Designing a minibinder for a Burkholderia hydrolase

The target is an alpha/beta hydrolase from the Burkholderia cepacia complex.

Target sequence: NPGAVDDFPAVYAAMRARSAALYARLAGQGASERDLHYGPAPRQRYDYLACGHQGGPLFVFIHGGYWQKCDKEDFAYVAAGPLAHGFDVVLAEYTLAPEAGMARIVGEIGALLDHLAAEPATRERALCLSGHSAGGHLTAVHRAHPSVQHAMPISALVELEPIRLGRLNERLQLSEAEVDSYSPLRR

Starting binder sequence: FNEKFLDFVKSFNKFLWENMPSGEIKVEIMPNDGEDIDEDDLKEAKEFARKIQDFLEELVEEDNDDDDDDDNSVSVEVDGGDITITMRKR

The predicted pose of the binder on its target:
Amino acid sequence: NPGAVDDFPAVYAAMRARSAALYARLAGQGASERDLHYGPAPRQRYDYLACGHQGGPLFVFIHGGYWQKCDKEDFAYVAAGPLAHGFDVVLAEYTLAPEAGMARIVGEIGALLDHLAAEPATRERALCLSGHSAGGHLTAVHRAHPSVQHAMPISALVELEPIRLGRLNERLQLSEAEVDSYSPLRR
Amino acid sequence: FNEKFLDFVKSFNKFLWENMPSGEIKVEIMPNDGEDIDEDDLKEAKEFARKIQDFLEELVEEDNDDDDDDDNSVSVEVDGGDITITMRKR
């Protein structure tokens, strides 16, 4: 049936196409700054997408991919809603496993939030931290950061023990201590 | 929780619903976990959740075909000031 999406690659390609279209629109409007730095590592980057209003709230989005895959650019289409509602949007990037383990990845998101709290363009703004899947995990881990007014995890991975026991741990190398420290379900 | 944030949350969940494949999506709204949740805070969260639930139930019902297909659903729960929205799409 023409209305069905037959497989994952086609759905993912459509998401990437929508994200590319969003970036193109914002670039035409002069409403984006891409690959800003919050740290020295290559993936310690973020994009800043402007809604056109000054001084409004921030929506910070953290992508998923089991901490091992995906790029911020693949999920930019998510910004359309927040932009339309007067949020400026930050699309976060972070170093992936196996180059970084969980503690470093968690620390990088903290560093991003600290950076945003210090930068003139983003400091002192109400901040909604959000993310999907593994990004939802990172969102939930940081719910108490002083800059975060609301955390909005989306289908977050809240318990890491199943990850530690499976093939995904081949690159992550989660320890029992890390599962304990970074599983939002355990606080 | 103000009316502008409520409108955003409604619209964002509508966006997620319209773009999700079959399955389940869970969206949580967690105020910063600073201090104790008092009675007024909990009442505010419940009212916010009720407004979200009313909106999303109508959206999800439009996608259900009568009584023969009840797989599409939404639930909104409040726990200690946190709001959990669960949307299920067949």

All structures here are computed rather than measured, as is every verdict on whether a mutation strengthens, weakens or maintains binding.

What does Lys4Gln/Phe8Met/Asn19Met/Asp33Pro do to the starting binder?

Result: Predicted binding is improved, and this design becomes the parent sequence. In the first helix, Lys4 had no steady contact, whereas Gln4 lies against target Pro57 and Phe87 and hydrogen-bonds to the backbone of His85 and Gly86. Met8 keeps the old ring's mostly nonpolar pocket, except for target Met152. Met19 trades a hydrogen bond to target Arg18 for packing, and Pro33 gives up a salt bridge to target Arg187 but adds Ala144. Gln4 is a plausible contributor, though no mutation is tested alone.

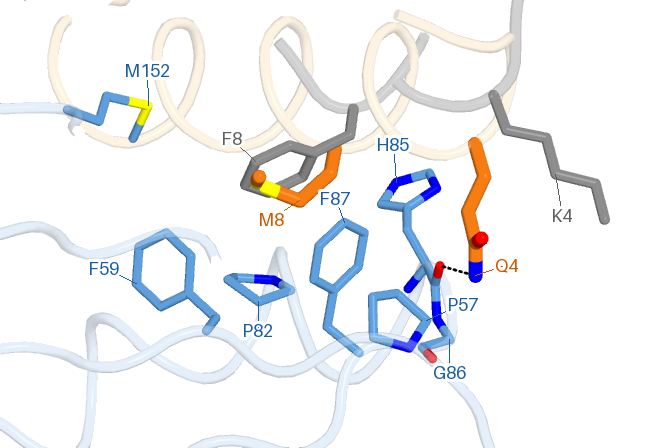
Phe8Met and Lys4Gln near target Pro57, Phe59, His85 and Phe87, with old side chains gray, new ones orange and target residues blue. Throughout, dashed lines are the polar contacts of just the one model drawn; the description keeps to bonds found in a majority of the models.

How does the parent sequence respond to Phe1Pro/Pro21Tyr/Lys26Leu/Asp82Trp?

Result: The design is predicted to bind worse and is set aside. Pro1 loses target His150, Trp82 loses the salt bridge to target Arg143, and Tyr21 only grazes target Val11. Leu26, in the first strand, still bonds to target Ser155 through its backbone. Binder Pro31 and Asn32 also lose hydrogen bonds to Arg143, so the cost may be spread out.

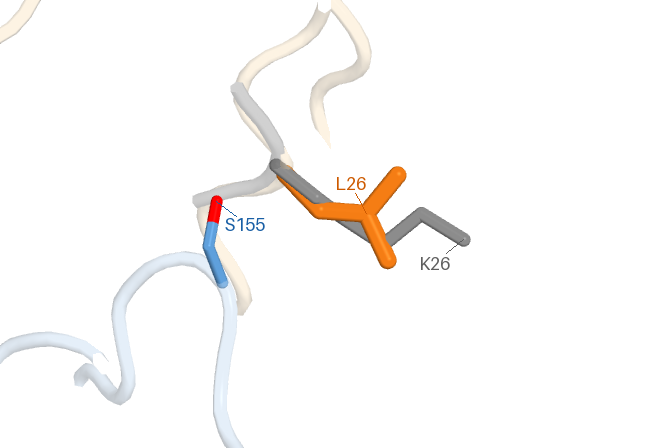
Lys26Leu beside target Ser155.

What follows from Phe5Trp/Met19Phe/Glu28Ser/Pro31Tyr?

Result: A predicted loss, so the parent sequence stays. Trp5, Phe19 and Ser28 keep their predecessors' partners. Tyr31 meets target His150 but drops the backbone bond to Arg143, and neighboring binder Asn32 loses its hold on target Arg143, Ala144 and His145. The rigid proline may help position this end of the strand.

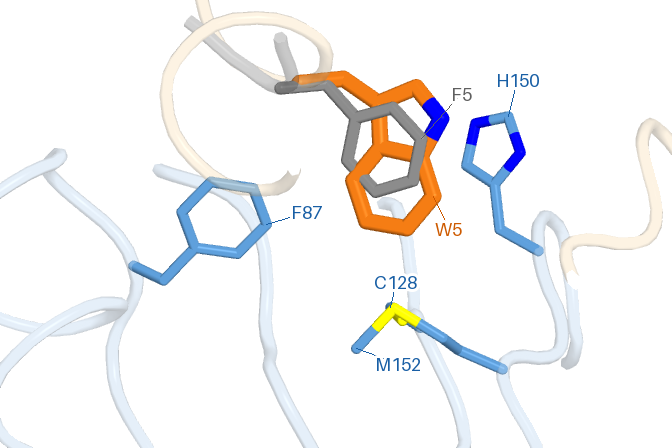
Phe5Trp with target Phe87, Cys128, His150 and Met152.

How does Gln4Val/Phe15Met/Val27Trp/Asn32Ile fare?

Result: Predicted binding is sharply reduced, and the mutations are dropped. In the loop after the first strand, Asn32 had hydrogen-bonded to the backbone of target Arg143, His145, Val148 and Gln149; Ile32 merely rests on Gln149. Val4 likewise loses the bonds of Gln4. Met15 adds target Val78, and Trp27 keeps Met152 and Ile154. Removing amides that satisfy the target's backbone is the likeliest cost.

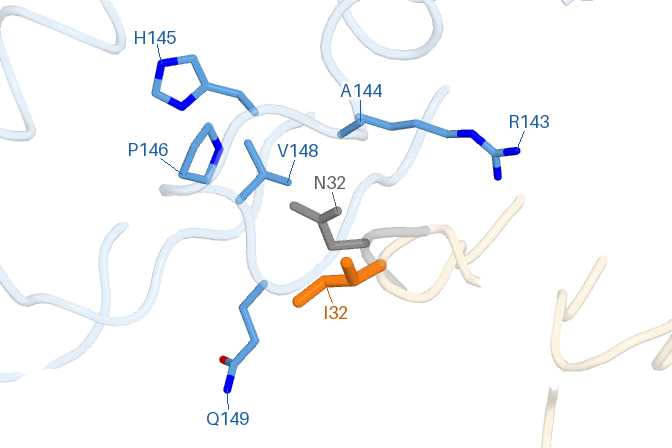
Asn32Ile at the target loop from Arg143 to Gln149.

What about Ile25Gln/Ile29Leu, both in the first strand?

Result: The pair is expected to hurt and is not kept. Leu29 touches target Met152 as Ile29 did. Gln25 exchanges packing on target Ile154 for hydrogen bonds to His132 and Ser155, which may not repay the lost nonpolar contact. Both mutations also remove beta-branched side chains, which generally suit strands.

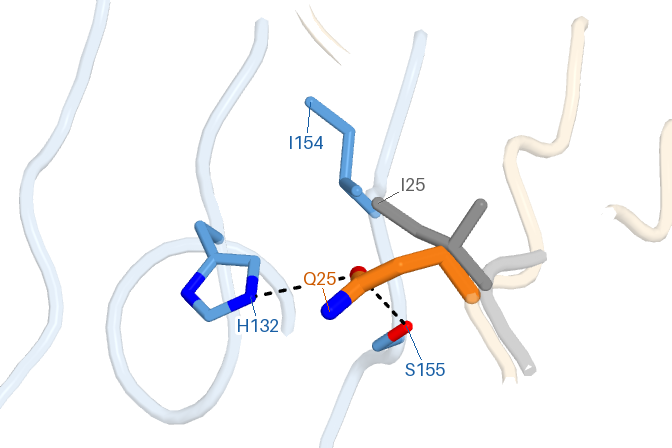
Ile25Gln near target His132, Ile154 and Ser155.

What is the effect of Asp7Asn/Ser11Gln/Phe12Val/Pro21Phe?

Result: Predicted binding is essentially unchanged, and the parent sequence stands. Asn7 and Gln11 stay on target His85, with Gln11 also reaching Gly81, while Phe21 finds target Asp7. Val12 keeps target Pro82 and Met152 but no longer spans Phe59, Val78 and Ile154. New contacts, including those of binder Met19 with target Ala14 and Met15, may offset the smaller side chain.

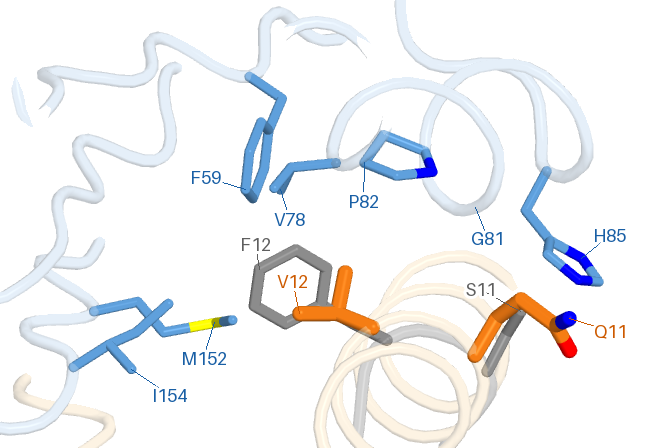
Phe12Val and Ser11Gln among target Phe59, Val78, Pro82, His85, Met152 and Ile154.

Where does Gln4Glu/Asp7Asn/Met8Lys/Glu28Gln lead?

Result: To a large predicted loss, and the design is discarded. No reliable bound arrangement emerges, so new contacts cannot be read. Met8 sat against target Phe59, Pro82, His85 and Phe87, where a charged lysine would probably be costly to bury. Glu4 also lacks the amide that can donate hydrogen bonds to backbone carbonyls.

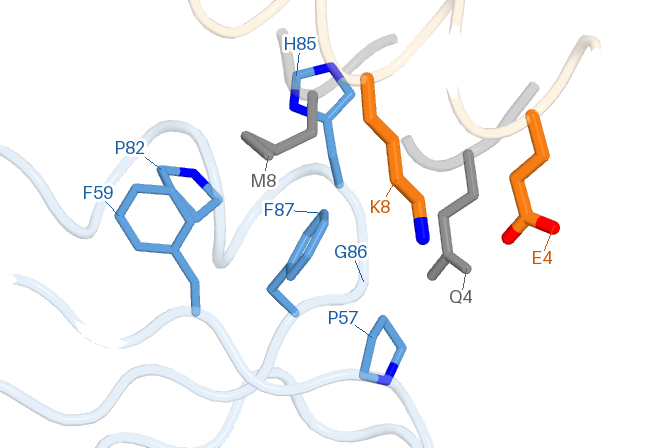
Met8Lys and Gln4Glu with target Pro57, Phe59, Pro82, His85, Gly86 and Phe87.

What happens with Phe5Ile/Asn32Asp?

Result: This design is predicted to bind far worse and goes no further. Ile5 keeps target Phe87 and His150 but loses Cys128. Asp32 only brushes target Val148 and Gln149, with none of the hydrogen bonds of Asn32. Aspartate matches asparagine in shape but cannot donate to carbonyls, a limitation isoleucine shares. That suggests the amide matters, although Ile5 may contribute.

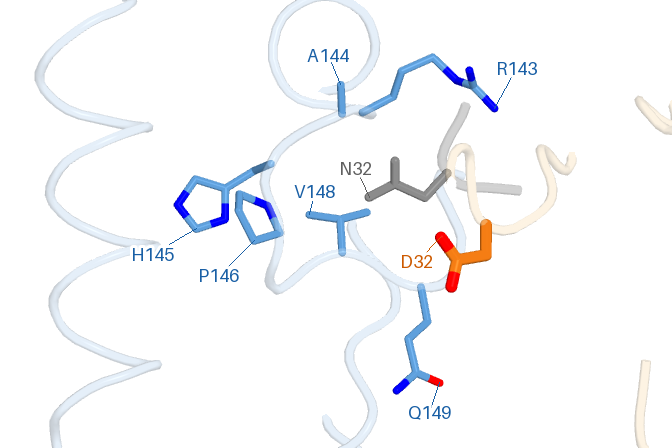
Asn32Asp at the target loop from Arg143 to Gln149.

How does Phe1His/Val27Ala compare with the parent sequence?

Result: Predicted binding holds about level, and neither mutation is adopted. His1 lets go of target His150. Val27 had rested on target Met152 and Ile154, while Ala27 only skims Pro153 and Ile154. Binder Phe5 and Val9 now reach Met152, perhaps compensating.

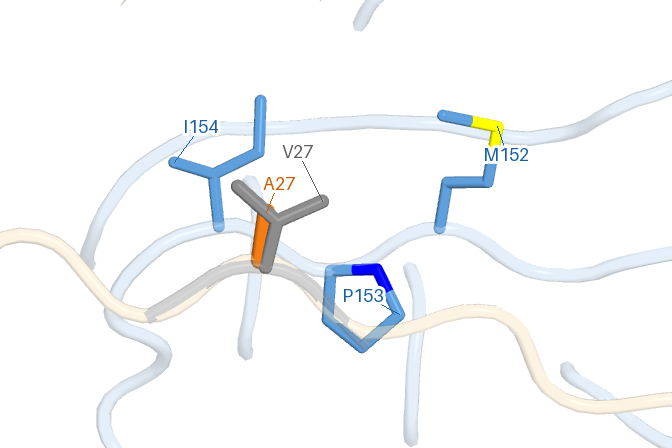
Val27Ala over target Met152, Pro153 and Ile154.

What does Phe1Met/Phe15Thr bring?

Result: A predicted gain, making this the new parent sequence. Met1 and Thr15 keep the old partners, target His150 and Tyr77 respectively. Along the helix, binder Glu18 gains a salt bridge to target Arg18, and binder Ser11 and Met19 reach target Gly81 and Ala14. Binder Met8 loses target His85, and binder Asp82 its bridge to target Arg143. A smaller residue at 15 may let the helix settle differently, but the two mutations are not separated.

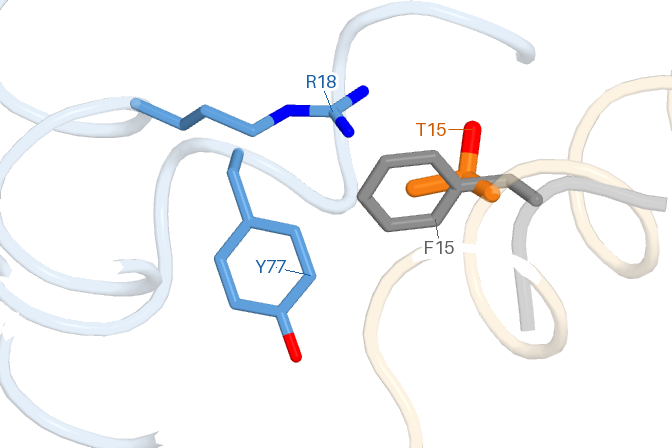
Phe15Thr beside target Arg18 and Tyr77.

What comes of Gln4Tyr/Met8His/Met30Leu/Pro33Phe?

Result: Predicted binding is greatly reduced, so the parent sequence is retained. The binder shifts on the target. Tyr4 has no lasting contact, and the more polar His8 leaves target Phe59, Pro82 and Phe87 for Val78. Leu30 lacks the backbone pairing with target Ala151, while Phe33 lies on Ala140, Arg143 and Pro153. Losing the helix's anchors at 4 and 8 could explain the move.

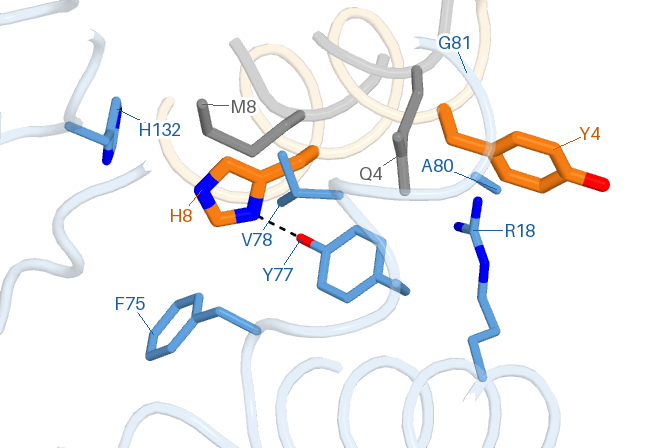
Met8His and Gln4Tyr, with the old binder laid onto the new pose, and target Arg18, Tyr77, Val78 and Gly81.

How does Asp7Asn/Met30Glu/Gln53Lys/Asp69Ser turn out?

Result: No appreciable change is predicted, and the design is not carried forward. Asn7 stays on target His85, and binder positions 53 and 69 have no steady target contact. Glu30 keeps the backbone pairing with target Ala151 and forms a salt bridge to Arg143, but leaves Pro153. Binder Pro31 and Asn32 lose their bonds to Arg143, possibly cancelling any benefit.

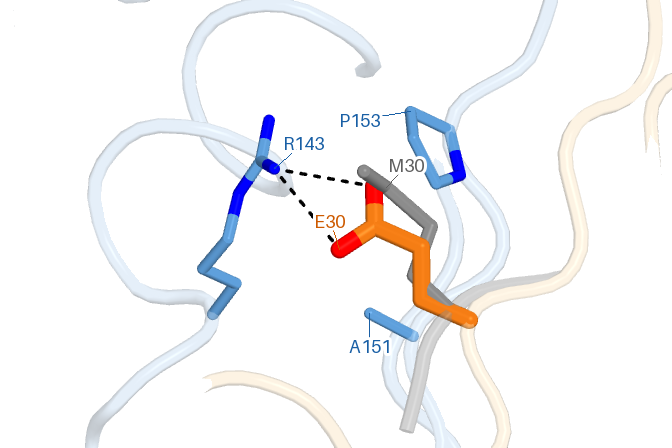
Met30Glu with target Arg143, Ala151 and Pro153.

What does Asp7Asn/Ile25Met do?

Result: It leaves predicted binding about the same, and the parent sequence stays. Asn7 again touches target His85, and Met25 covers target Ile154 as isoleucine did. Set beside the earlier glutamine, this suggests that nonpolar character matters more than branching at 25.

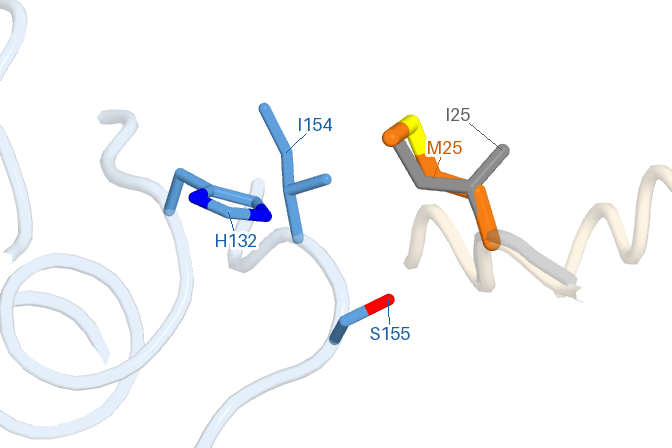
Ile25Met near target His132, Ile154 and Ser155.

And Asp7Asn/Thr15Gly/Met30Leu/Ile52Val?

Result: The set is expected to be neutral and is not taken up. Asn7 keeps target His85, and Val52, like Ile52, is off the interface. Gly15 gives up target Tyr77, so that contact seems dispensable. Leu30 reproduces the contacts of Met30 with target Arg143, Ala151 and Pro153, making it an unlikely sole cause of the earlier shift.

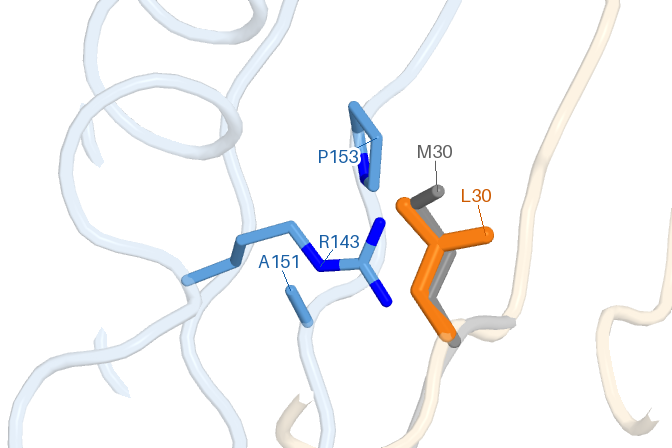
Met30Leu with target Arg143, Ala151 and Pro153.

What is the outcome of Glu28Ile/Met30Glu?

Result: Predicted binding is roughly unchanged, and so the parent sequence remains. Ile28 preserves both packing and backbone pairing with target Pro153. Glu30 again bridges to target Arg143 while binder Pro31 and Asn32 lose their bonds to it. The added charge pair appears to bring no net benefit.

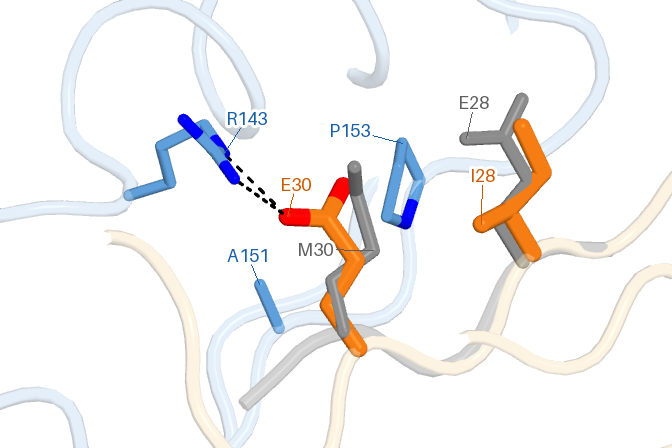
Met30Glu and Glu28Ile along target Arg143, Ala151 and Pro153.

How does the binder take Gln4Glu/Pro21Val/Val27Tyr/Pro33Asp?

Result: These mutations are expected to hurt and are left out. Glu4 loses target Pro57 and the hydrogen bond to the His85 backbone, barely reaching His85 and Phe87. Val21 and Asp33 keep their partners. Tyr27 adds target Met152, but binder Phe12 loses it, and binder Glu18 loses its bridge to target Arg18. The missing amide at 4 is a likely cause, perhaps with crowding at 27.

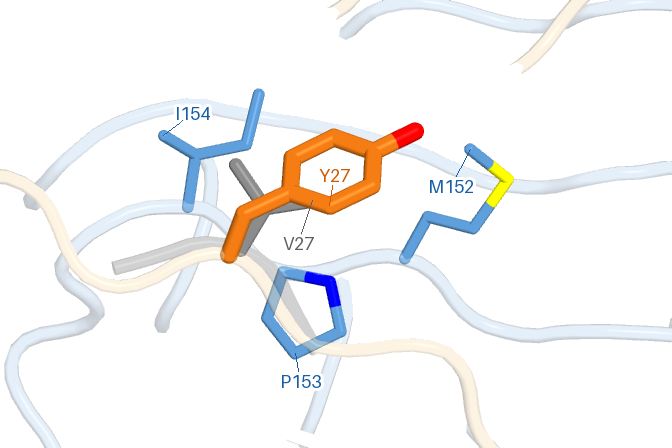
Val27Tyr over target Met152, Pro153 and Ile154.

What effect does Glu28Ile/Asp54Glu have?

Result: Predicted binding is about as before, and the parent sequence is kept. Ile28 again pairs with target Pro153 through its backbone, and Glu54, in the second helix, has no steady contact. Binder Pro31 and Asn32 lose their bonds to target Arg143 even with Met30 present, so those bonds seem less important than the rest of the Asn32 network.

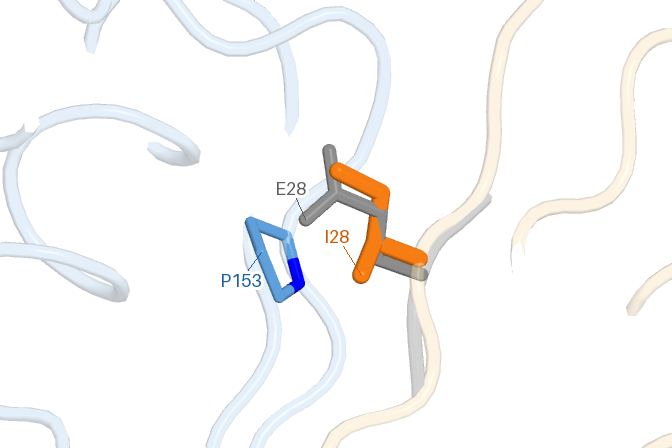
Glu28Ile beside target Pro153.

What results from Gly34Asn/Asp70Thr, both in loops?

Result: Neither a gain nor a loss is predicted, and the pair is not adopted. Asn34 adds a hydrogen bond to the backbone of target Ala144, where glycine had no steady contact, and position 70 remains off the interface. A bond at the rim may do little more than replace one to water.

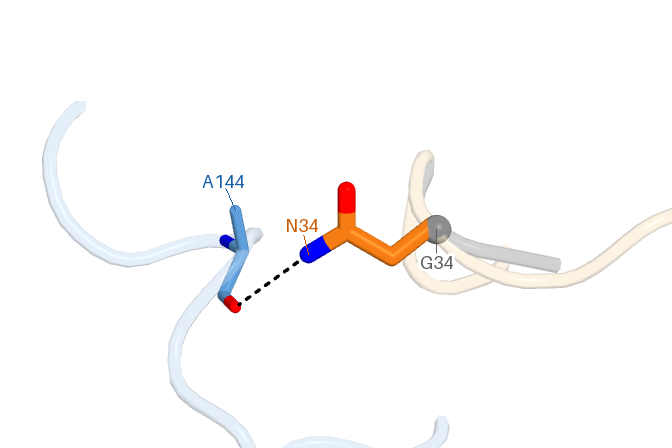
Gly34Asn beside target Ala144.

The best design overall carries Phe1Met/Lys4Gln/Phe8Met/Phe15Thr/Asn19Met/Asp33Pro. It is predicted to bind better than the starting binder, with a confidently modelled interface.

Final binder sequence: MNEQFLDMVKSFNKTLWEMMPSGEIKVEIMPNPGEDIDEDDLKEAKEFARKIQDFLEELVEEDNDDDDDDDNSVSVEVDGGDITITMRKR

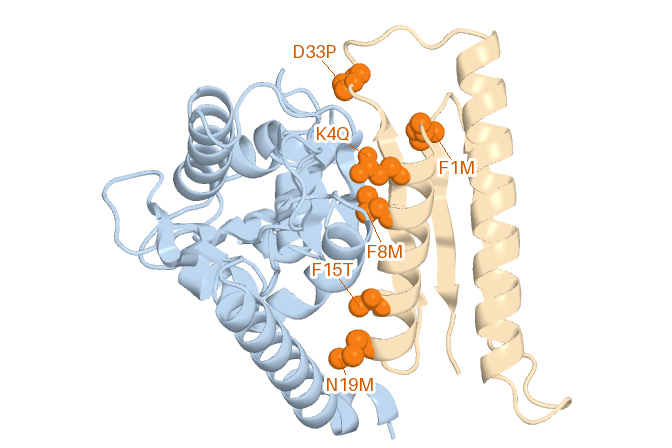
The final complex, with the target pale blue, the binder pale orange and side chains that differ from the start as orange spheres.

For this target, the predictions favor a helix and a strand held by nonpolar packing and by amides that bond to the target's backbone. In the helix, binder position 4 suits glutamine, next to target His85, while Phe5, Met8 and Phe12 cover the patch formed by target Phe59, Pro82, Phe87 and Met152. Position 12 can shrink to valine in at least one combination, and position 15 can be small. The strand should pair with target Ala151, Pro153 and Ser155, with a nonpolar residue at 25 over Ile154 and some freedom at 28 and 30. It should lead through Pro31 into Asn32, whose amide fits the target loop from Arg143 to Gln149.

The predictions argue against replacing the amides at 4 and 32, putting lysine or histidine at 8, or placing a large aromatic at 27, although each of these was tried only alongside other mutations. Extra polar contacts from positions 30 and 34 bring no evident predicted gain.